# A minibinder for an Actinomyces TfoX N-terminal domain protein

A loop methionine, sitting right beside a second methionine, marks the binding site on this target, a TfoX N-terminal domain-containing protein from Actinomyces. The structures and binding effects described here may be plausible, but all were computed and none was measured.

Target sequence: MATTARTAERLARLLGPGARTRPMMGEYVLYWRDRVVGGLYDERLLLKDVAAVREAAPDAPLEEPYPGARPLRRLPLPDDEHSAGALVELLEAAWDQVPPPQRRCGKRDRGPRWSR

Starting binder, 94 residues: DERLEEVIIRSVFPNEERLERFARRARQYFGDRFRVEPMDRDDDGRPRGRFVALMSEEDIEAFVDYLETFSPNVSIEEVEEDGRTYYIIEFEDN

Predicted structure:
Amino acid sequence: MATTARTAERLARLLGPGARTRPMMGEYVLYWRDRVVGGLYDERLLLKDVAAVREAAPDAPLEEPYPGARPLRRLPLPDDEHSAGALVELLEAAWDQVPPPQRRCGKRDRGPRWSR
Amino acid sequence: DERLEEVIIRSVFPNEERLERFARRARQYFGDRFRVEPMDRDDDGRPRGRFVALMSEEDIEAFVDYLETFSPNVSIEEVEEDGRTYYIIEFEDN
């Protein structure tokens, strides 16, 4: 297990009702207002590298959630109301720059890689 | 969410180490509800992973969302055969 439930629960509590975490593969997917904004990977808060994130945290390092994966922007985990509030403002700015949730069943949408 | 669905998961990996790492993490998470099928290779010689998992619909949704955080191409297809429904999820591991 790479991220503990305690870390995910603390993050969701600090960010408030707009946040939700979902366990998957030993890590956690992070949602803000029902859109995927990033996740918790090996105890690290990693956000999708959208314009709002780059603008708000230009010095945040790019880190891979696991070796070889598309890098995401690492931000400090909030530890109080002030840092949580700053993160909330960032997530609000990023919200319209991430896609809405993908439908569980696409409209016969298939990746071309497996069509042989 | 007591009902489990059959999910076929397919991906092309850049090398065997990446396939094995994914499979290890998935086995740790899904336990007996996850199995690895024999590997083969695509036309470019990259290993193709094929896995079968049993997941609730809630877990299918979370799994797709998990893949989408870092994979450039994720697709899911619902298949119905003879009154049975199962899912095919494909993703690209860079």
């Amino acid at each position: 297990m790479a991220t503990t439930a305690r870390t995910a629960e603390r993050l969701a509590r600090l960010l408030g009702p707009g946040a939700r975490t979902r366990p998957m593969m030993g890590e956690y997917v992070l949602y803000w207002r029902d859109r995927v904004v990033g996740g918790l990977y090996d105890e690290r808060l990693l956000l999708k590298d959208v314009a709002a994130v780059r603008e708000a945290a230009p010095d945040a390092p790019l880190e891979e959630p696991y070796p070889g994966a598309r890098p995401l922007r690492r931000l400090p985990l909030p530890d109080d109301e002030h840092s949580a509030g700053a993160l909330v403002e960032l997530l609000e700015a990023a919200w319209d720059q991430v896609p809405p949730p993908q439908r569980r069943c696409g409209k016969r949408d298939r990746g071309p890689r497996w069509s042989r | 969410d007591e009902r489990l669905e059959e999910v076929i998961i397919r991906s092309v990996f850049p090398n065997e180490e990446r396939l094995e790492r994914f499979a290890r993490r998935a086995r740790q998470y899904f336990g007996d509800r996850f199995r690895v099928e024999p590997m083969d290779r695509d036309d470019d010689g990259r290993p193709r992973g094929r896995f079968v998992a049993l997941m609730s619909e809630e877990d299918i949704e979370a799994f797709v969302d998990y893949l989408e955080t870092f994979s450039p191409n994720v697709s899911i297809e619902e298949v119905e055969e003879d009154g049975r429904t199962y899912y095919i999820i494909e993703f690209e591991d860079n």

In the starting model, binder helices 1 and 2 gathered around target M24 and M25. Helix 2 also ran past target R22, Y31, V36 and Y41 and reached the loop containing P65, Y66 and A69. Each mutant was compared with the reference, meaning the best design up to that point. Replacements always refer to the binder.

## A26F

A26, in helix 1, rested against target M25. Predicted affinity following A26F turned out lower. The phenylalanine still touched M25, but the binder shifted and its F30 came away from target M24. The ring was probably too bulky for a spot that alanine already filled.

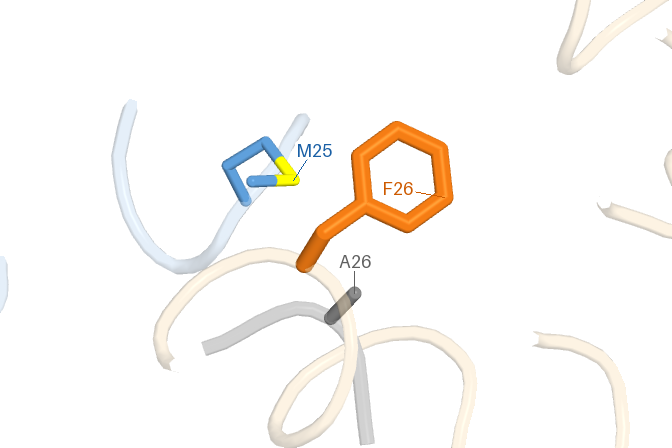
A26F beside target M25, with the old side chain in gray, the new one in orange and target residues in blue. Each close-up shows one of several predicted models, with close polar atoms joined by dashes; a bond that most other predictions lack is treated as absent in the text.

## F30K + P72K

F30, in helix 1, lay against target M24, while the loop residue P72 only grazed target R70. For predicted binding, the pair was severely detrimental. K30 made no lasting contact, K72 still only brushed R70, and the pose moved. Trading a ring for a charge beside methionine is a likely cause, although the two replacements were not tested separately.

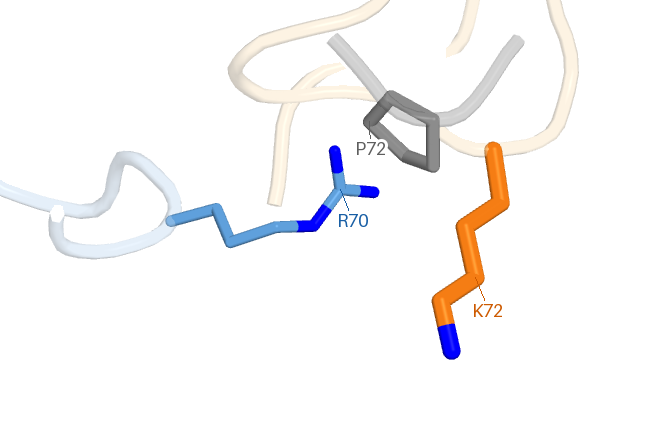
P72K and target R70.

## R10Q + V12Q

Neither R10 nor V12, both in strand 1, had a stable contact with the target. This mutant was predicted to bind about as strongly as the reference. The glutamines stayed off the interface too. Binder T69 exchanged its hydrogen bond to target Y41 for a packing contact, at no apparent cost.

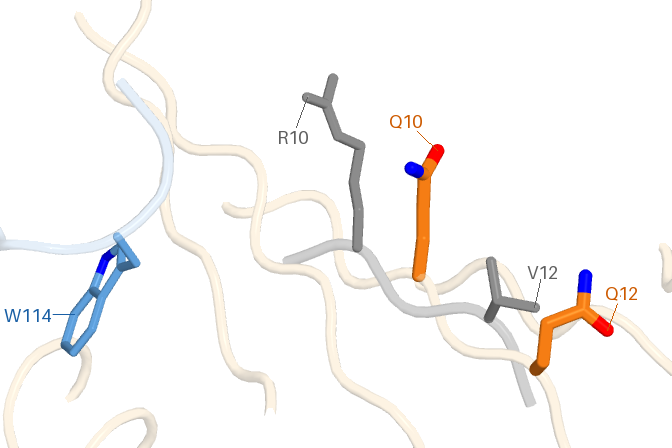
R10Q + V12Q, shown with target W114.

## E61R + E90R

E61, in helix 2, formed a salt bridge with target R22; E90, in strand 6, had no regular partner. Once both were replaced, the modelled interaction was largely preserved. Neither arginine held on to the target, and the pose shifted. The salt bridge seemed dispensable, perhaps because exposed ion pairs gain little over being solvated.

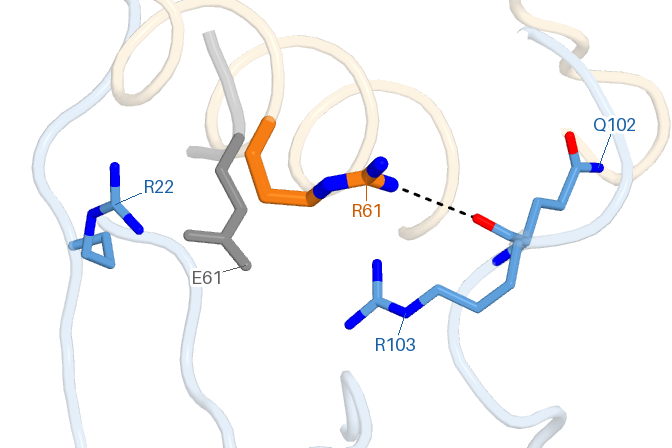
E61R with target R22, Q102 and R103.

## R10L

Strand 1 residue R10 lay outside the interface. With leucine there, recognition of the target was expected to continue essentially unaltered. L10 found no partner either, which suggests that the target was indifferent to the chemistry at this position.

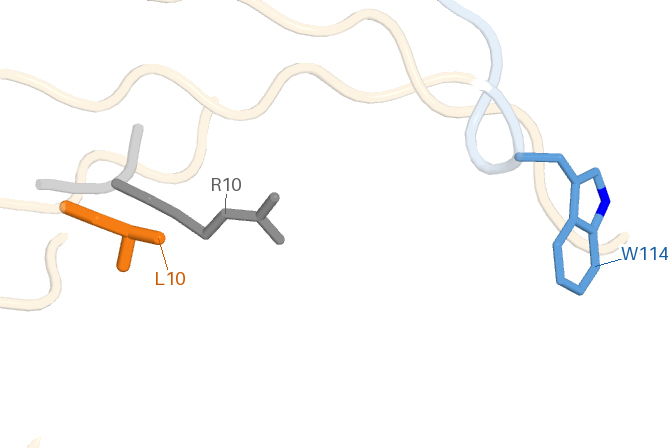
R10L, shown with target W114.

## D65V

D65, in helix 2, hydrogen-bonded to target Y31 and packed against Y31 and V36. D65V was harmful to predicted binding. Valine touched target V29 and V36 but lost Y31. As the binder moved, its Y66 left target M24 and its contacts with target R22 were rearranged. Nonpolar contact apparently could not make up for the hydrogen bond, and valine's branching also suits helices poorly.

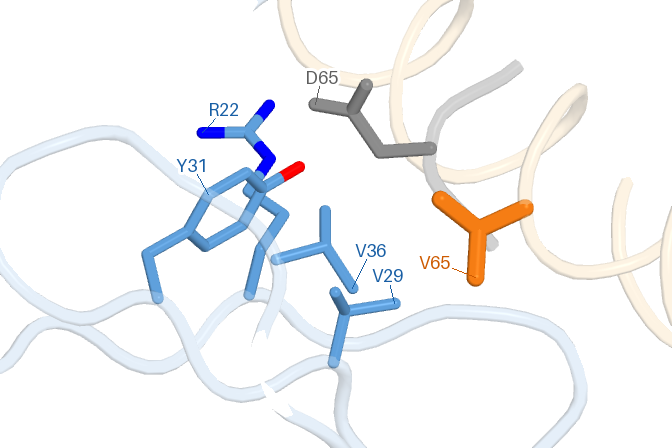
D65V among target R22, V29, Y31 and V36.

## E90I

E90, in strand 6, made no persistent contact with the target. Computed affinity following E90I turned out about the same. The pose shifted, but isoleucine also stayed clear of the target, so its nonpolar surface presumably had nothing there to bury against.

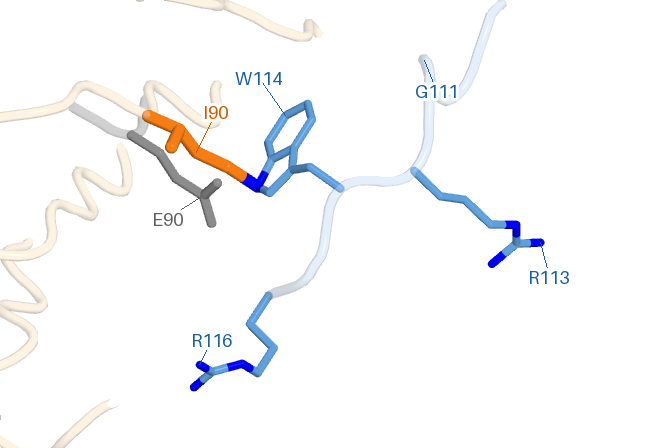
E90I with target G111, R113, W114 and R116.

## Y29R + Y66N

Binder Y29, in helix 1, hydrogen-bonded to the backbone of target P23 and covered M24 and M25. Binder Y66, in helix 2, packed against both methionines and target Y41. For predicted binding, this combination was highly detrimental.

R29 kept only M25. N66 touched target M24 and V29 and hydrogen-bonded to Y41, but lost M25, as did binder A26 in the altered pose. Removing both rings probably dismantled much of the nonpolar enclosure around the methionines, though the share of each replacement is unknown.

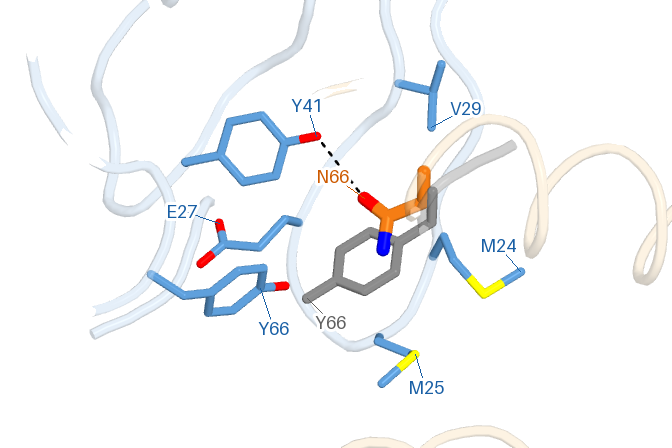
Y66N with target M24, M25, V29, Y41 and Y66.

## F70L

F70, at the end of helix 2, lay against target P65, Y66 and A69. The F70L mutant was predicted to bind more strongly than the reference, and it became the new reference.

Leucine packed against target Y41, P65 and Y66, and its backbone hydrogen-bonded to that of target R70. In the adjusted pose, binder E68 also made a backbone hydrogen bond to R70, and binder T69 gave up its bond to Y41 and met target L72. The smaller side chain probably let the helix end settle close enough to the target loop for main-chain bonding.

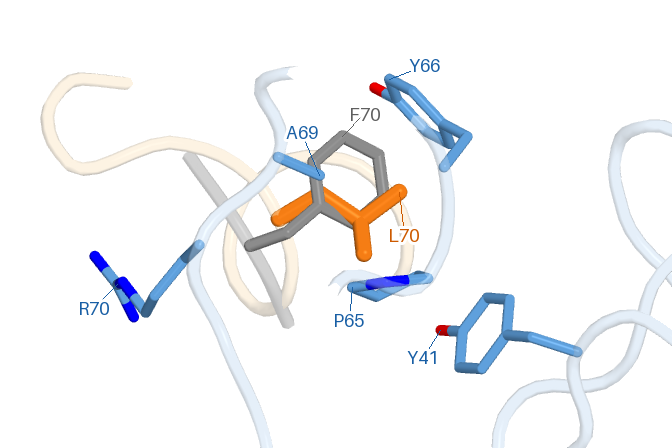
F70L with target Y41, P65, Y66, A69 and R70.

## E58D

E58, in helix 2, made a backbone hydrogen bond to target R22. Once E58D was made, the computed interaction remained much as in the F70L reference. Aspartate kept the bond despite a change in pose, as might be expected when a contact relies on the main chain.

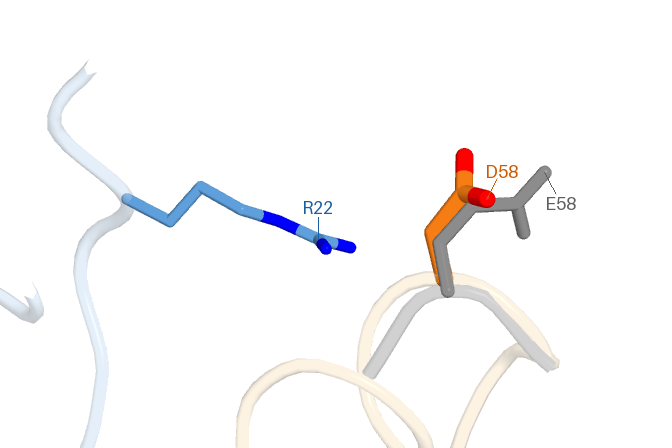
E58D beside target R22.

## Y66F

Binder Y66 sat against target M24, M25 and Y41. With Y66F, predicted recognition of the target stayed about level. Phenylalanine kept those partners and added target V29 and Y66, while binder R25 shifted and lost its polar links to target M25 and E27. The ring seemed to matter more here than the hydroxyl.

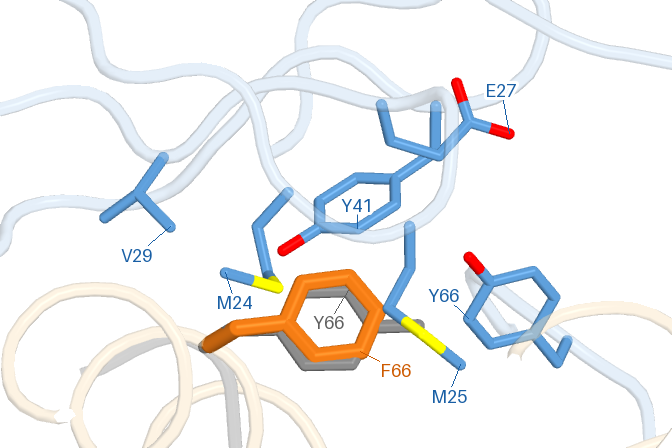
Y66F with target M24, M25, V29, Y41 and Y66.

## E61M + I88F

E61 was paired with target R22, and I88, in strand 6, had no consistent contact. For predicted binding, the two replacements were inconsequential. M61 just skimmed target R103 and R104, and F88 reached target W114. The pose changed, with binder D59 taking over the R22 salt bridge and binder E77 and E78 pairing with target R108 and R104. These added contacts did not translate into a gain.

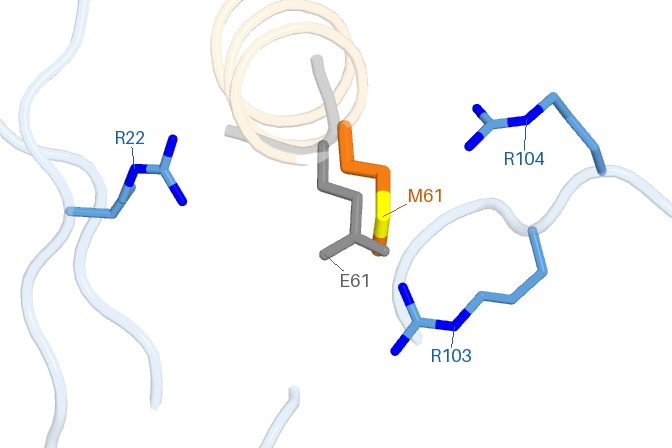
E61M with target R22, R103 and R104.

## R21D + F63K

In the reference, R21 of helix 1 leaned on target Y66 and hydrogen-bonded to the backbone of P67. F63, in helix 2, packed against target M24 and M25. Modelled affinity following R21D + F63K turned out far lower.

D21 lost touch with the target, K63 kept only M24, and the displaced binder lost the polar contacts of its R25. Aspartate was probably too short to reach the loop, and lysine a poor partner for methionine. Either or both could account for the drop.

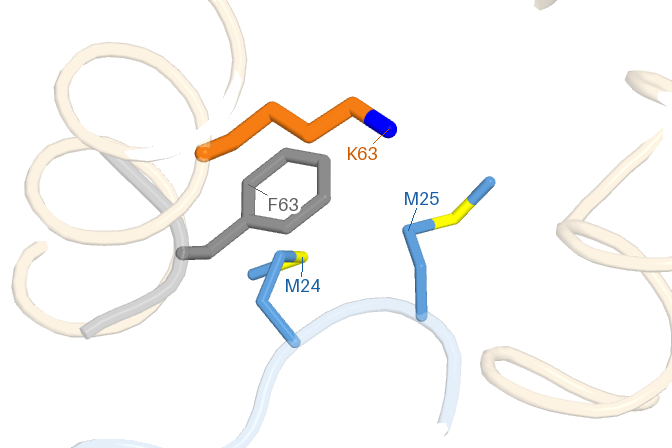
F63K beside target M24 and M25.

## D59H + E90K

D59, in helix 2, was only marginally in contact with target M24, and E90 was away from the interface. For predicted binding, the pair was roughly neutral. H59 was just as marginal, and K90 had no partner. A shift in pose cost a few contacts elsewhere, including that of binder F63 with target M25, without an evident penalty.

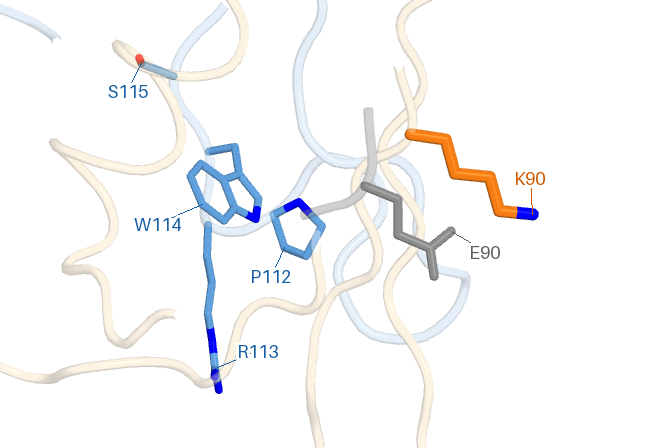
E90K with target P112, R113, W114 and S115.

## F63Y

F63 lay against both target methionines, M24 and M25. The F63Y mutant was predicted to bind less strongly than the reference. Tyrosine still touched both, but the binder moved and its F22 and A26 lost M25. The added hydroxyl may have crowded a nonpolar space, an interpretation that also fits the poor result of the mutant carrying lysine here.

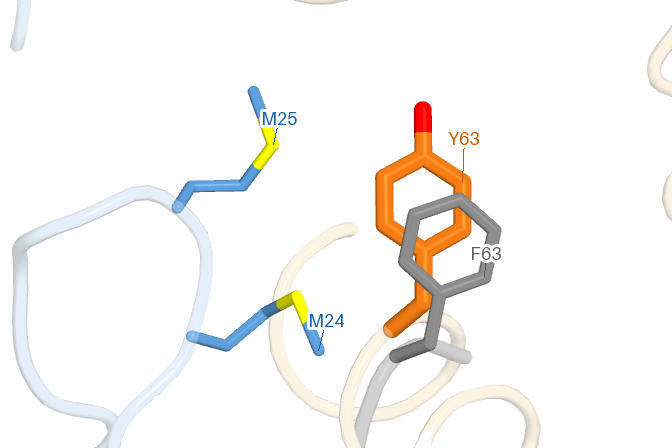
F63Y beside target M24 and M25.

## E61N + S71F

E61 held its salt bridge to target R22, and S71, in the loop after helix 2, made a backbone hydrogen bond to target R70. Once both replacements were made, the predicted interaction was strengthened. This mutant, which retained F70L, became the reference.

F71 kept the backbone bond and laid its ring on target A69, while N61 only grazed target R103. In the new pose, binder T69 gained a backbone hydrogen bond to R70 and binder D59 paired with R22. A closer fit along the target loop is a plausible explanation, since other mutants at position 61 had been neutral, but neither replacement was tested alone.

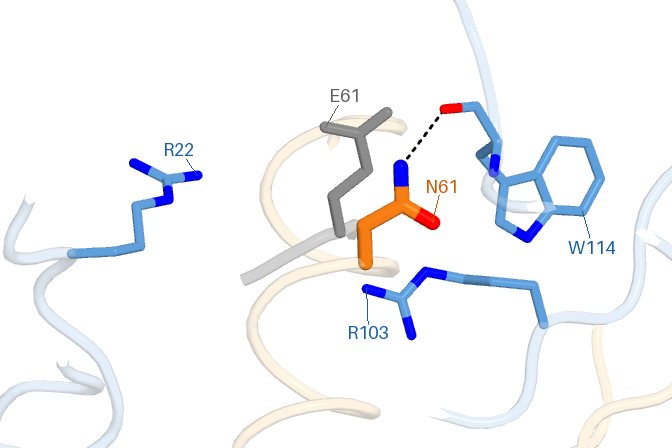
E61N with target R22, R103 and W114.

## R35E

R35, in strand 2, had no sustained contact with the target. With R35E, recognition was expected to continue virtually unaltered. Glutamate made no contact either, so the charge reversal was probably too remote to matter.

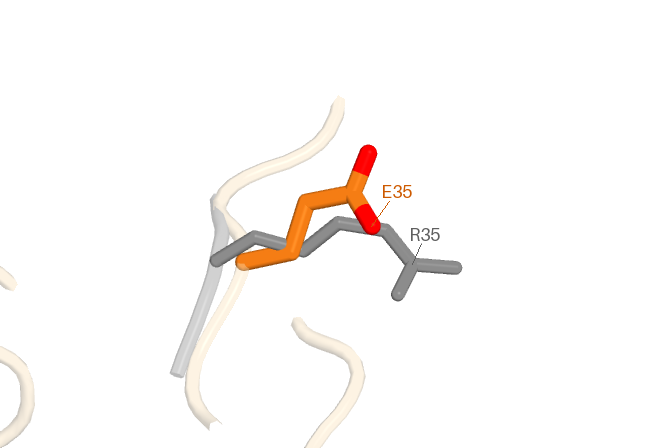
R35E, with no target residue near enough to be drawn.

## I60L + Y66F

I60, in helix 2, had no firm target contact. Binder Y66 now packed against target M24, M25 and Y66, and hydrogen-bonded to that tyrosine. For predicted binding, I60L + Y66F made little difference. L60 reached target R104. F66 kept the methionines and traded target Y66 for V29 and Y41, again suggesting that either ring could serve.

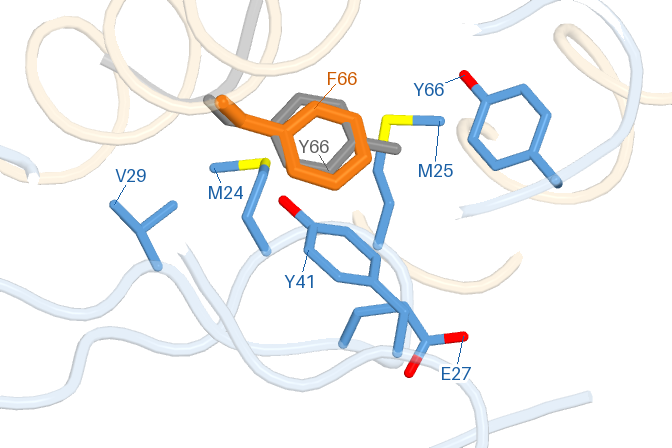
Y66F with target M24, M25, V29, Y41 and Y66.

## I60L + I76V

I60 lacked a stable target partner, whereas I76, in strand 5, touched target R104. Predicted affinity following the two replacements turned out nearly unchanged. Neither L60 nor V76 kept up any contact with the target, so the packing on R104 probably contributed little.

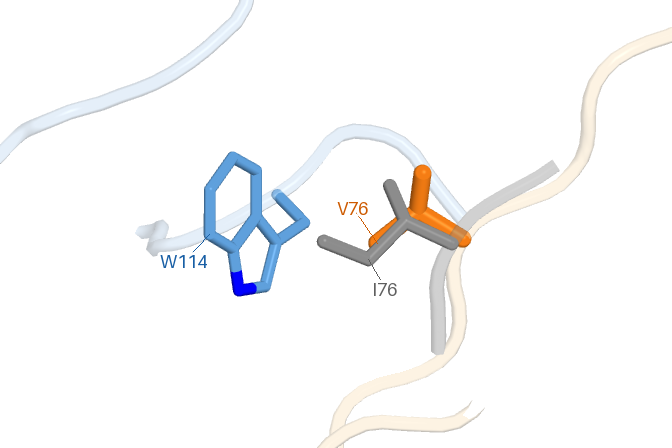
I76V and target W114, with the old binder superimposed on the new pose.

## The final design

The best design overall carried E61N + F70L + S71F. It was predicted to bind better than the starting design, and its interface was modelled with confidence.

Final sequence: DERLEEVIIRSVFPNEERLERFARRARQYFGDRFRVEPMDRDDDGRPRGRFVALMSEEDINAFVDYLETLFPNVSIEEVEEDGRTYYIIEFEDN

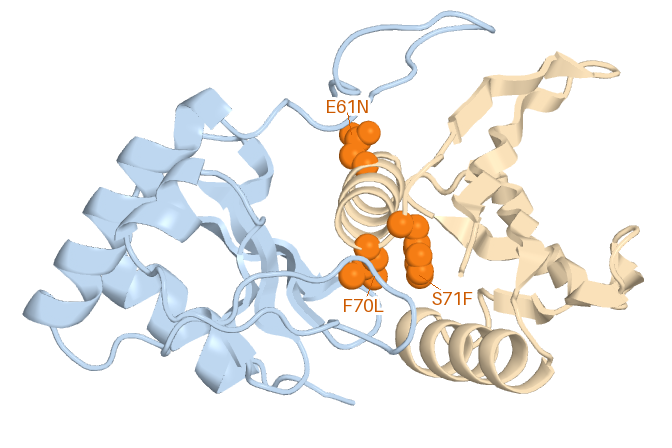
The final complex, with the target in pale blue, the binder in pale orange and side chains that differ from the start as orange spheres.

## What this target wants from a binder

The predictions favored a close, largely nonpolar enclosure around target M24 and M25, built from binder F22, A26, Y29, F30, F63 and Y66. Position 26 did better small, position 63 preferred phenylalanine, and position 66 accepted tyrosine or phenylalanine. Rings at 29 and 30 also look worth keeping, although they were only replaced in double mutants. Next to this cluster, aspartate at 65, hydrogen-bonded to target Y31, was favored over valine.

The gains in predicted binding came with closer contact between the end of helix 2 and the target loop from P65 to L72. The models favored leucine at binder position 70, with backbone hydrogen bonds from that stretch to target R70. Phenylalanine at 71, resting on target A69, was favored in combination with asparagine at 61.

The predictions argued against extra bulk, a hydroxyl at 63, or charged and small polar side chains in place of the rings around the methionines. The replacements tried in the binder's strands, and added salt bridges to the target's arginine-rich tail, offered little predicted benefit.